# Designing a minibinder against *Sitophilus oryzae* thioredoxin domain-containing protein 17

Target sequence: MSDVSLHVSLDVSSNENSVSRERTLSESKGKIQKFRINTYDEFQTSLDKYGHLGFLFLYFTGSELSKDGYDWCPECSEALPIIEQEIDNACNVVFFLVEVGNEEQWQCKENPYRSHPNLNLKVVPTFMKWNSHRRLEGDYCAKAELVQLLFEDNCSF

Starting binder sequence: NPADLSNSPSQLTLIVQLAIRKIRKRLKKQKVPSKIRKKILKIAKKISKELKKMDKKRQNGEVDSEEELEKFYKILQEYKEILNKVLEYLKKNQ

A model of the two together, with the target as the first chain:
């Protein structure tokens, strides 16, 4: 990595005027398919069917309440509506809402989502594009601007 | 958590990408002296090119060792710091 040495000598201010990239044109939703995945067997079957697609997105959640009615993953619950809003605004998406189990099942080191070689899940919530190393974990799942970046077929690098 | 390096470069890549996007958006809306504008765009272009290289290597499975992932993590942190300084400059000189 050779060239990121940076001298920034900045001495003048000004305003930039530009058209926002965020257009609210007449919404043209592509095909949006949503699946709730409640078991690991369902996950494997659904992944076999849709895993070849370049627009499969996964949200791993533990939104089940504990035995006492306590929300053991409030971050999952807070991020979900933001994830769903971005899914609903996207074009041509297959979306898996994957429940990893209750709190006890998630804490178990033998939870199959933790040991899955292409997931290696450590944290819920996790939002990711399938067949991509890109993912968002924890509180970052609630950052709409970051979530939007995962939907871009070509990152604007 | 550096010990969980399999996920750390993923979030940093997106965070750095978002910073570049914000810088470009501000440069379209904000008047900046031509010399400074050119320097900022050159920085953003160089970092964006390096992000694409890193992303492609990871996607191709060419980054298998934790040592190489740690190198990516450190570089991405450096990019994040540089871009945040640019964003701070742009905010102050609005």
């Amino acid at each position: 990595m050779s060239d990121v040495s940076l001298h920034v000598s900045l001495d003048v201010s000004s305003n930039e005027n530009s058209v926002s990239r965020e257009r609210t044109l007449s919404e043209s939703k592509g095909k949006i398919q949503k699946f709730r995945i409640n078991t690991y067997d369902e996950f494997q079957t659904s992944l076999d069917k849709y895993g070849h697609l370049g627009f499969l997105f996964l949200y791993f959640t533990g939104s089940e309440l504990s035995k006492d009615g306590y929300d053991w993953c409030p971050e999952c619950s807070e991020a979900l509506p933001i994830i769903e809003q971005e899914i609903d605004n996207a074009c041509n998406v297959v979306f898996f809402l994957v429940e990893v189990g209750n709190e006890e099942q998630w804490q178990c080191k033998e939870n199959p989502y933790r040991s899955h070689p292409n997931l290696n899940l450590k944290v819920v919530p996790t939002f990711m594009k399938w067949n991509s190393h890109r993912r968002l974990e924890g509180d970052y799942c609630a950052k709409a601007e970051l979530v939007q970046l995962l939907f871009e077929d070509n990152c604007s690098f | 958590n550096p010990a969980d390096l399999s996920n750390s470069p993923s979030q940093l890549t997106l965070i750095v990408q978002l910073a570049i996007r914000k810088i470009r958006k501000r440069l379209k809306k904000q008047k900046v002296p031509s010399k400074i504008r050119k320097k900022i765009l050159k920085i953003a272009k160089k970092i964006s090119k390096e992000l694409k290289k890193m992303d492609k290597k990871r996607q191709n499975g060419e980054v298998d060792s934790e040592e190489e992932l740690e190198k990516f993590y450190k570089i991405l942190q450096e990019y994040k710091e540089i871009l945040n300084k640019v964003l701070e400059y742009l905010k102050k000189n609005q």

All structures and binding outcomes here are computed predictions, untested by experiment.

## Ile15 to Val, Leu27 to Asn, Lys46 to Glu

How do these substitutions in binder helices 1 and 2 compare with the starting design?

Predicted binding is reduced. Ile15 rests against target Tyr140 and Leu146, whereas the shorter valine reaches only Leu146. The binder shifts, breaking its Asp55 salt bridge to target Arg134. Positions 27 and 46 make no stable target contact but may share the blame.

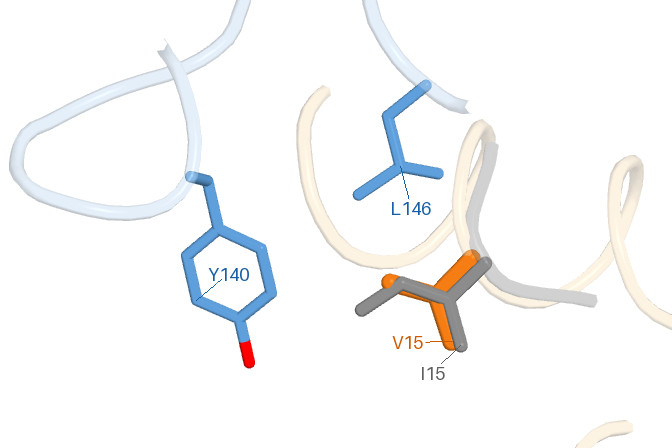
Ile15 to Val near target Tyr140 and Leu146, with the old side chain gray, the new one orange and target residues blue. Here and below, any dashes link polar atoms that lie close in one sampled model; the text follows the consensus of the predictions, so the two can differ.

## Arg21 to Ala, Lys28 to Asn, Lys31 to Arg

What follows from changing these basic residues in helix 1 and the next loop?

The candidate ranks far worse, with no reliable bound arrangement. Alanine cannot keep Arg21's salt bridge to target Glu152. That loss is a plausible cause, since neither lysine steadily touches the target, but it is not tested alone.

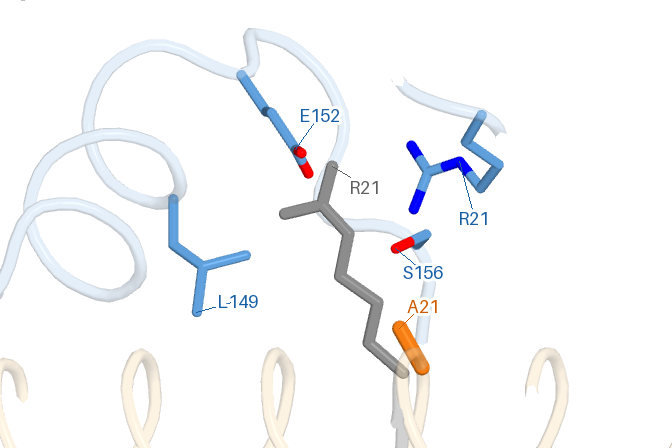
Arg21 to Ala, overlaid on the earlier pose, near target Leu149 and Glu152.

## Arg21 to Lys

Can lysine stand in for this helix 1 arginine?

The substitution is predicted to be tolerated. Lys21 still pairs with target Glu152, suggesting that positive charge matters more than the exact side chain. The working design keeps arginine.

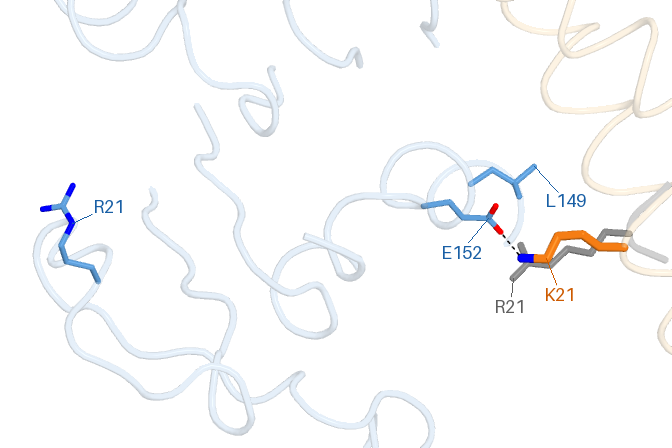
Arg21 to Lys near target Leu149 and Glu152.

## Ser10 to Asp, Lys52 to Gln, Arg58 to Leu

What happens when helices 1 and 2 become less positive in this way?

Predicted binding is essentially unchanged, and nothing is carried forward. Asp10 hydrogen-bonds to the side chain of target His133, where serine bonds to its backbone. Gln52 newly meets target Phe157, and Leu58 lies against His133 as arginine does. Gains and losses may cancel.

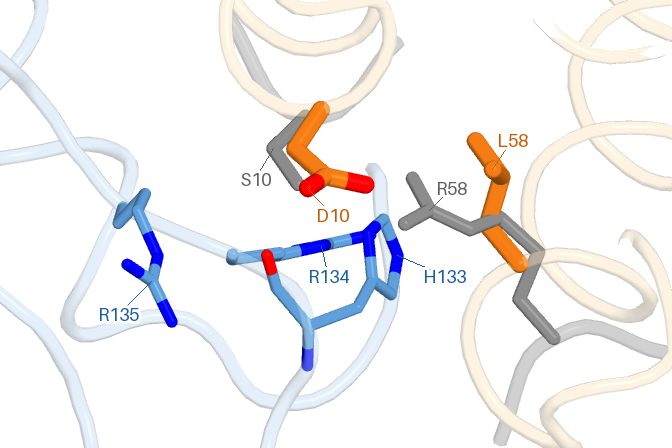
Ser10 to Asp and Arg58 to Leu near target His133, Arg134 and Arg135.

## Leu18 to Pro, Lys22 to Ile, Glu50 to Lys

How does the binder fare with this trio in helices 1 and 2?

It is far inferior by the score and cannot be placed with confidence. Leu18 normally nestles among target Glu145, Leu146 and Leu149, while Lys22 pairs with Glu145. Proline probably distorts the helix, and isoleucine cannot form a salt bridge.

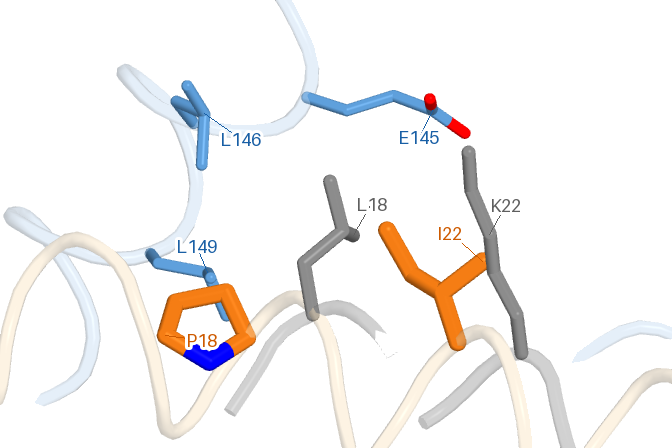
Leu18 to Pro and Lys22 to Ile, overlaid on the earlier pose, near target Glu145, Leu146 and Leu149.

## Thr13 to Ile

Does a more hydrophobic residue here in helix 1 matter?

The ranking stays about level, so threonine remains. Neither residue engages the target steadily. As the binder shifts, target His133 trades a hydrogen bond with binder Asp55 for one with the backbone of binder Arg58.

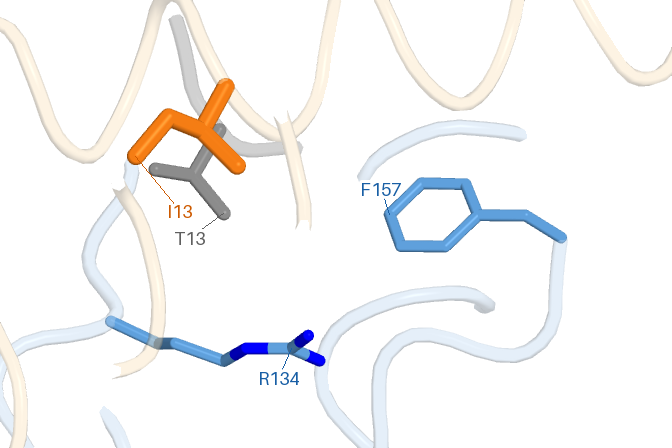
Thr13 to Ile near target Arg134 and Phe157.

## Leu27 to Phe

What does an aromatic ring late in helix 1 do?

The modelled interaction gets weaker. Neither side chain holds the target, yet binder Gln59 loses its hydrogen bond to the target's Asn131 backbone. The bulkier ring may disturb the binder's own packing.

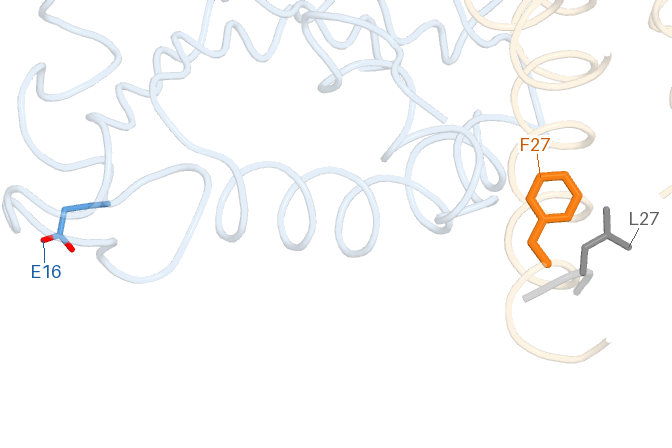
Leu27 to Phe, shown with target Glu16.

## Arg21 to His, Gln30 to Pro, Leu51 to Tyr

How do these changes to helix 1, the loop and helix 2 add up?

They are predicted to be damaging. Tyr51 gains contact with target His133, Arg134, Cys155 and Phe157, but His21 loses the Glu152 salt bridge, and binder Asp55 loses its bonds to His133 and Arg134. The added packing apparently fails to compensate.

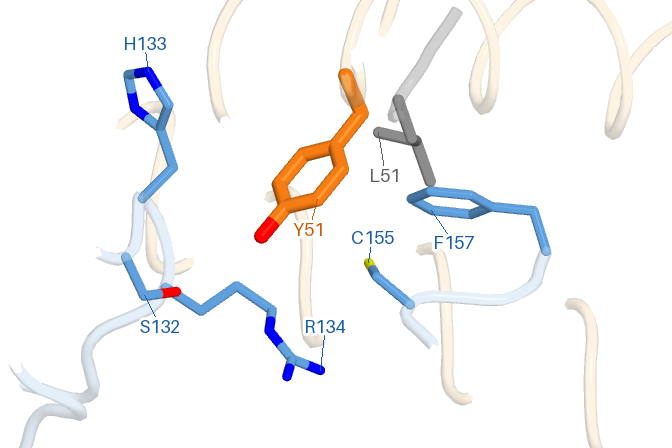
Leu51 to Tyr near target His133, Arg134, Cys155 and Phe157, with the old binder superposed.

## Arg26 to Leu

What is the effect of removing this charge from helix 1?

The candidate ranks worse. Position 26 has no lasting target contact either way, so the effect seems indirect: the binder shifts, parting its Gln11 from target Leu136 and its Leu18 from target Leu149.

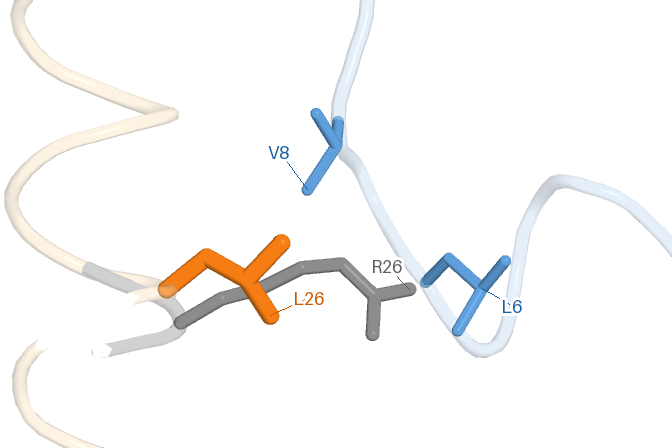
Arg26 to Leu with target Leu6 and Val8, the old binder superposed.

## Leu18 to Ala, Arg21 to Ile, Arg26 to Gln

How does helix 1 take these substitutions together?

Predicted binding is greatly reduced, and no dependable pose emerges. Alanine is probably too small to cover target Leu146 and Leu149, and isoleucine offers target Glu152 no charge. The individual effects cannot be separated.

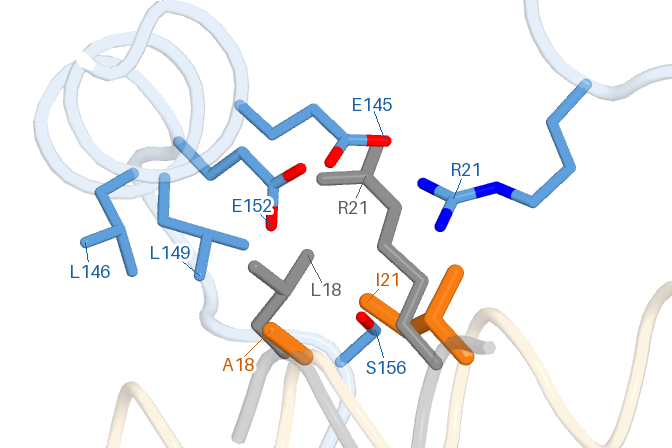
Leu18 to Ala and Arg21 to Ile, overlaid on the earlier pose, near target Leu146, Leu149 and Glu152.

## Arg58 to Leu

What does this helix 2 substitution do alone?

The modelled interaction gets much stronger, and this becomes the working design. Leucine, like arginine, lies against target His133, but the binder resettles: its Ser10 gains a hydrogen bond to the His133 side chain, and its Gln59 to the His133 backbone. A compact, uncharged neighbor may suit this arginine-flanked histidine. In the earlier combination, Asp10, Gln52 or both presumably offset the benefit.

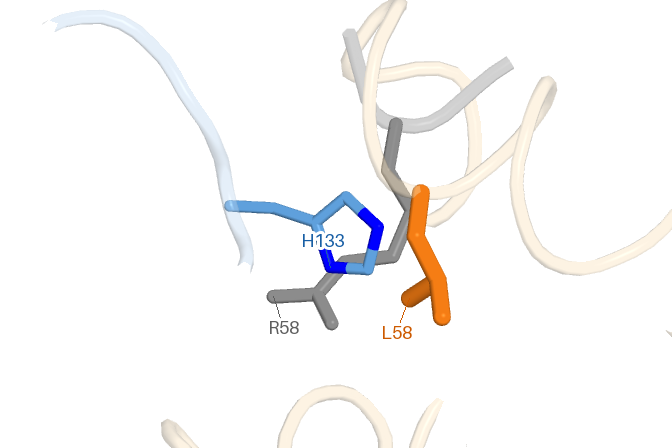
Arg58 to Leu beside target His133.

## Arg21 to Tyr

Can tyrosine serve at this helix 1 position?

It is inferior by the score. The salt bridge to target Glu152 disappears and tyrosine finds no steady partner, again pointing to a preference for positive charge.

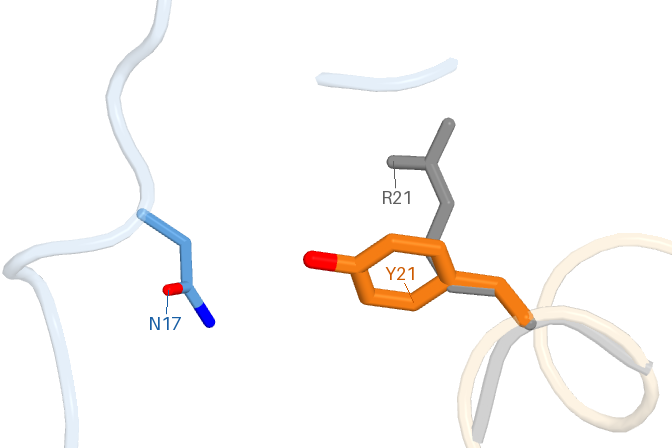
Arg21 to Tyr with target Asn17, the old binder superposed.

## Ser8 to Lys, Ile20 to Leu, Lys52 to Gln

Where does this combination in helices 1 and 2 rank?

It ranks better, and all three substitutions enter the working design. Leu20 reaches target Phe157, a hydrophobic pairing that isoleucine lacks. Gln52 only grazes target Ser156, and Lys8 has no stable partner. Binder Asn7 also gains hydrogen bonding to target Asn120, and binder Gln17 meets target Cys155. No single substitution can take the credit.

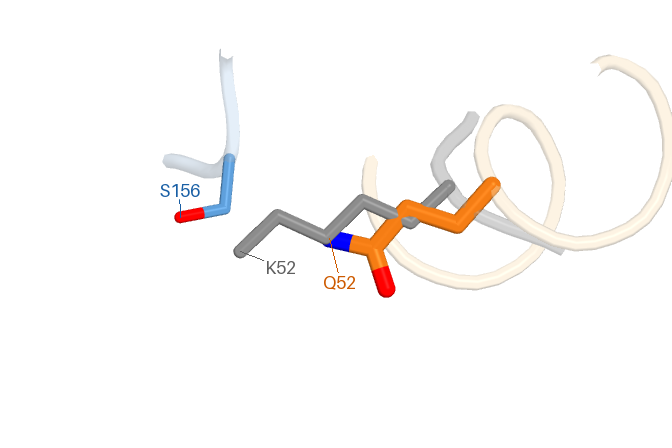
Lys52 to Gln near target Ser156.

## Ser10 to Gln, Leu14 to Met, Lys80 to Phe

What comes of altering helices 1 and 3 together?

Predicted binding is sharply reduced. Gln10 still touches target His133 but lacks serine's hydrogen bonds to it. Met14 keeps leucine's contacts with target Arg134, Leu136, Leu149 and Leu150, and Phe80 newly meets target Val8. Position 10 is the likeliest cause, though it is not isolated.

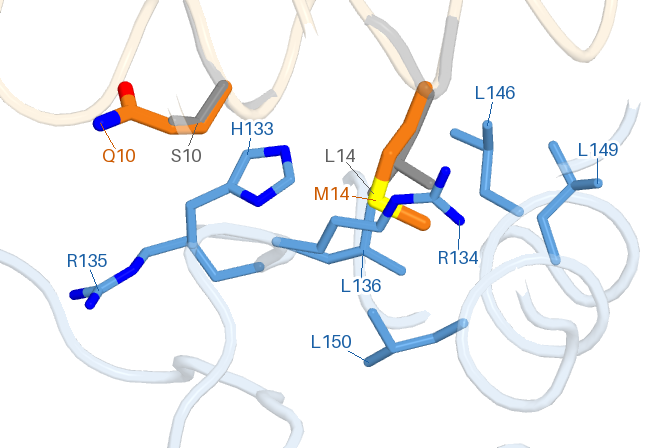
Ser10 to Gln and Leu14 to Met near target His133, Arg134, Leu136 and Leu150, with the old binder superposed.

## Ser6 to Gly, Leu58 to Phe, Gln59 to Arg

How do a loop glycine and larger helix 2 residues fare?

The candidate ranks far worse. Gly6 loses serine's hydrogen bond to target Asn120, and Phe58 loses contact with target His133. Arg59 touches His133 but gives up glutamine's bonds to the target backbone at Asn131 and His133. The larger residues may fit this loop poorly.

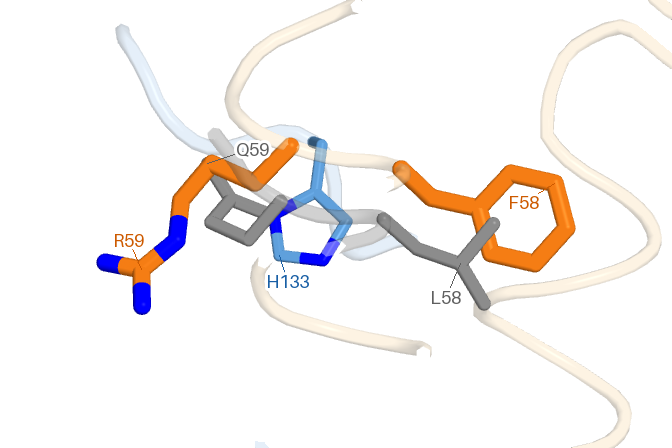
Leu58 to Phe and Gln59 to Arg near target His133, with the old binder superposed.

## Gln11 to Leu, Leu14 to Arg, Arg24 to His

What if polarity is rearranged along helix 1?

This is predicted to be severely damaging, leaving no trustworthy pose. Arg14 would push a charge into Leu14's place among target Leu136, Leu149 and Leu150, probably at high cost. Leu11 cannot reproduce glutamine's hydrogen bond to the target's Glu137 backbone, and His24 may not reach target Phe157 as arginine does.

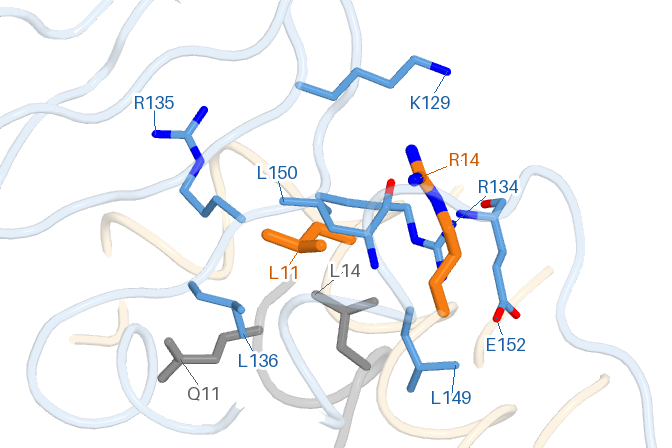
Gln11 to Leu and Leu14 to Arg, overlaid on the earlier pose, near target Leu136, Leu149 and Leu150.

## Asn7 to Gln

Does lengthening this amide early in helix 1 make a difference?

Yes, the modelled interaction gets weaker. Gln7 keeps the hydrogen bond to the target's Asn120 backbone but loses those to the Asn120 and Glu137 side chains. Asparagine's length seems to position the amide better.

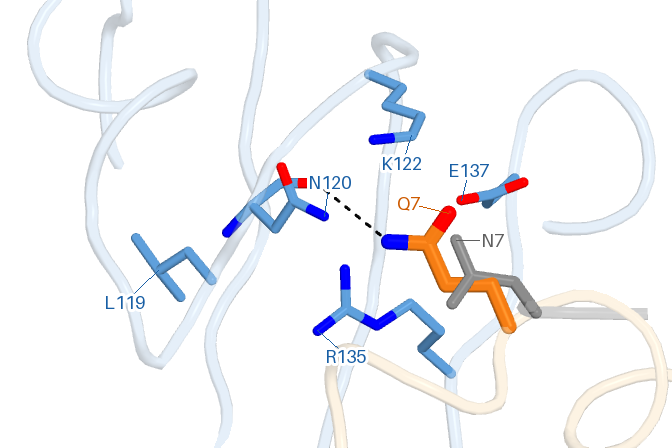
Asn7 to Gln near target Asn120, Arg135 and Glu137, with the old binder superposed.

## Ser10 to Asp, Arg24 to Lys, Asp55 to Val

What results from this set across helices 1 and 2?

The candidate is far inferior by the score. Asp10 gains a salt bridge to target Arg135, and Lys24 preserves arginine's hold on target Phe157. However, binder positions 10, 55 and 59 all lose their hydrogen bonds to target His133, with Val55 touching target Cys155 instead. Those losses probably outweigh the new charge pair.

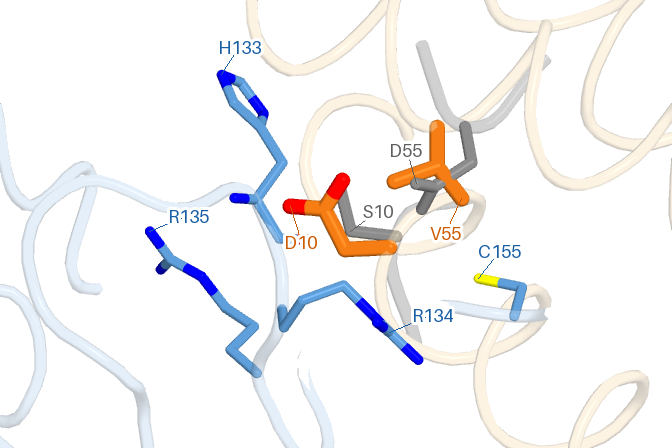
Ser10 to Asp and Asp55 to Val near target His133, Arg135 and Cys155.

## What this target wants from a binder

The best design carries Ser8 to Lys, Ile20 to Leu, Lys52 to Gln and Arg58 to Leu, and ranks far better than the start.

Final sequence: NPADLSNKPSQLTLIVQLALRKIRKRLKKQKVPSKIRKKILKIAKKISKELQKMDKKLQNGEVDSEEELEKFYKILQEYKEILNKVLEYLKKNQ

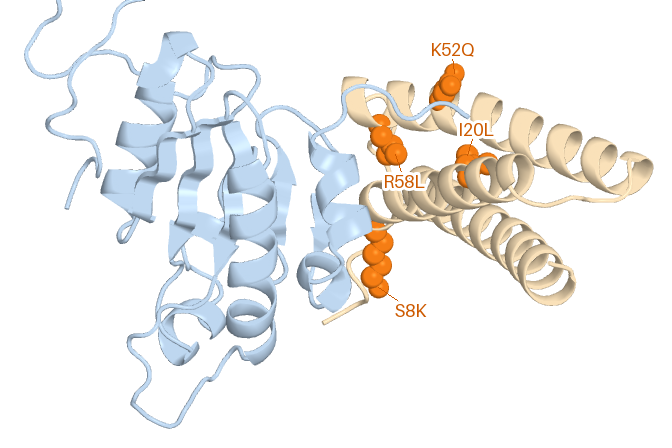
The final complex, with the target pale blue, the binder pale orange and substituted side chains as orange spheres.

On helix 1, the predictions favor aliphatic Leu14, Ile15 and Leu18 over the patch formed by target Leu136, Tyr140, Leu146, Leu149 and Leu150. Positive residues at binder positions 21 and 22 meet target Glu152 and Glu145, while binder Leu20 and Arg24 help enclose target Phe157. Binder Ser6, Asn7 and Gln11 supply hydrogen bonds around target Asn120 and Glu137.

At the target's His133 loop, they favor a small hydrogen-bonding Ser10, polar Asp55 and Gln59, and leucine at position 58, the only substitution that improves predicted binding when tried alone.

They disfavor an uncharged position 21 and a longer amide at 7. Combined substitutions also argue against charge at 14, proline or alanine at 18, and sacrificing the His133 hydrogen bonds for new contacts. Even binder Arg26 and Leu27, which lack steady target contacts, deserve caution, since replacing either alone reduces predicted binding.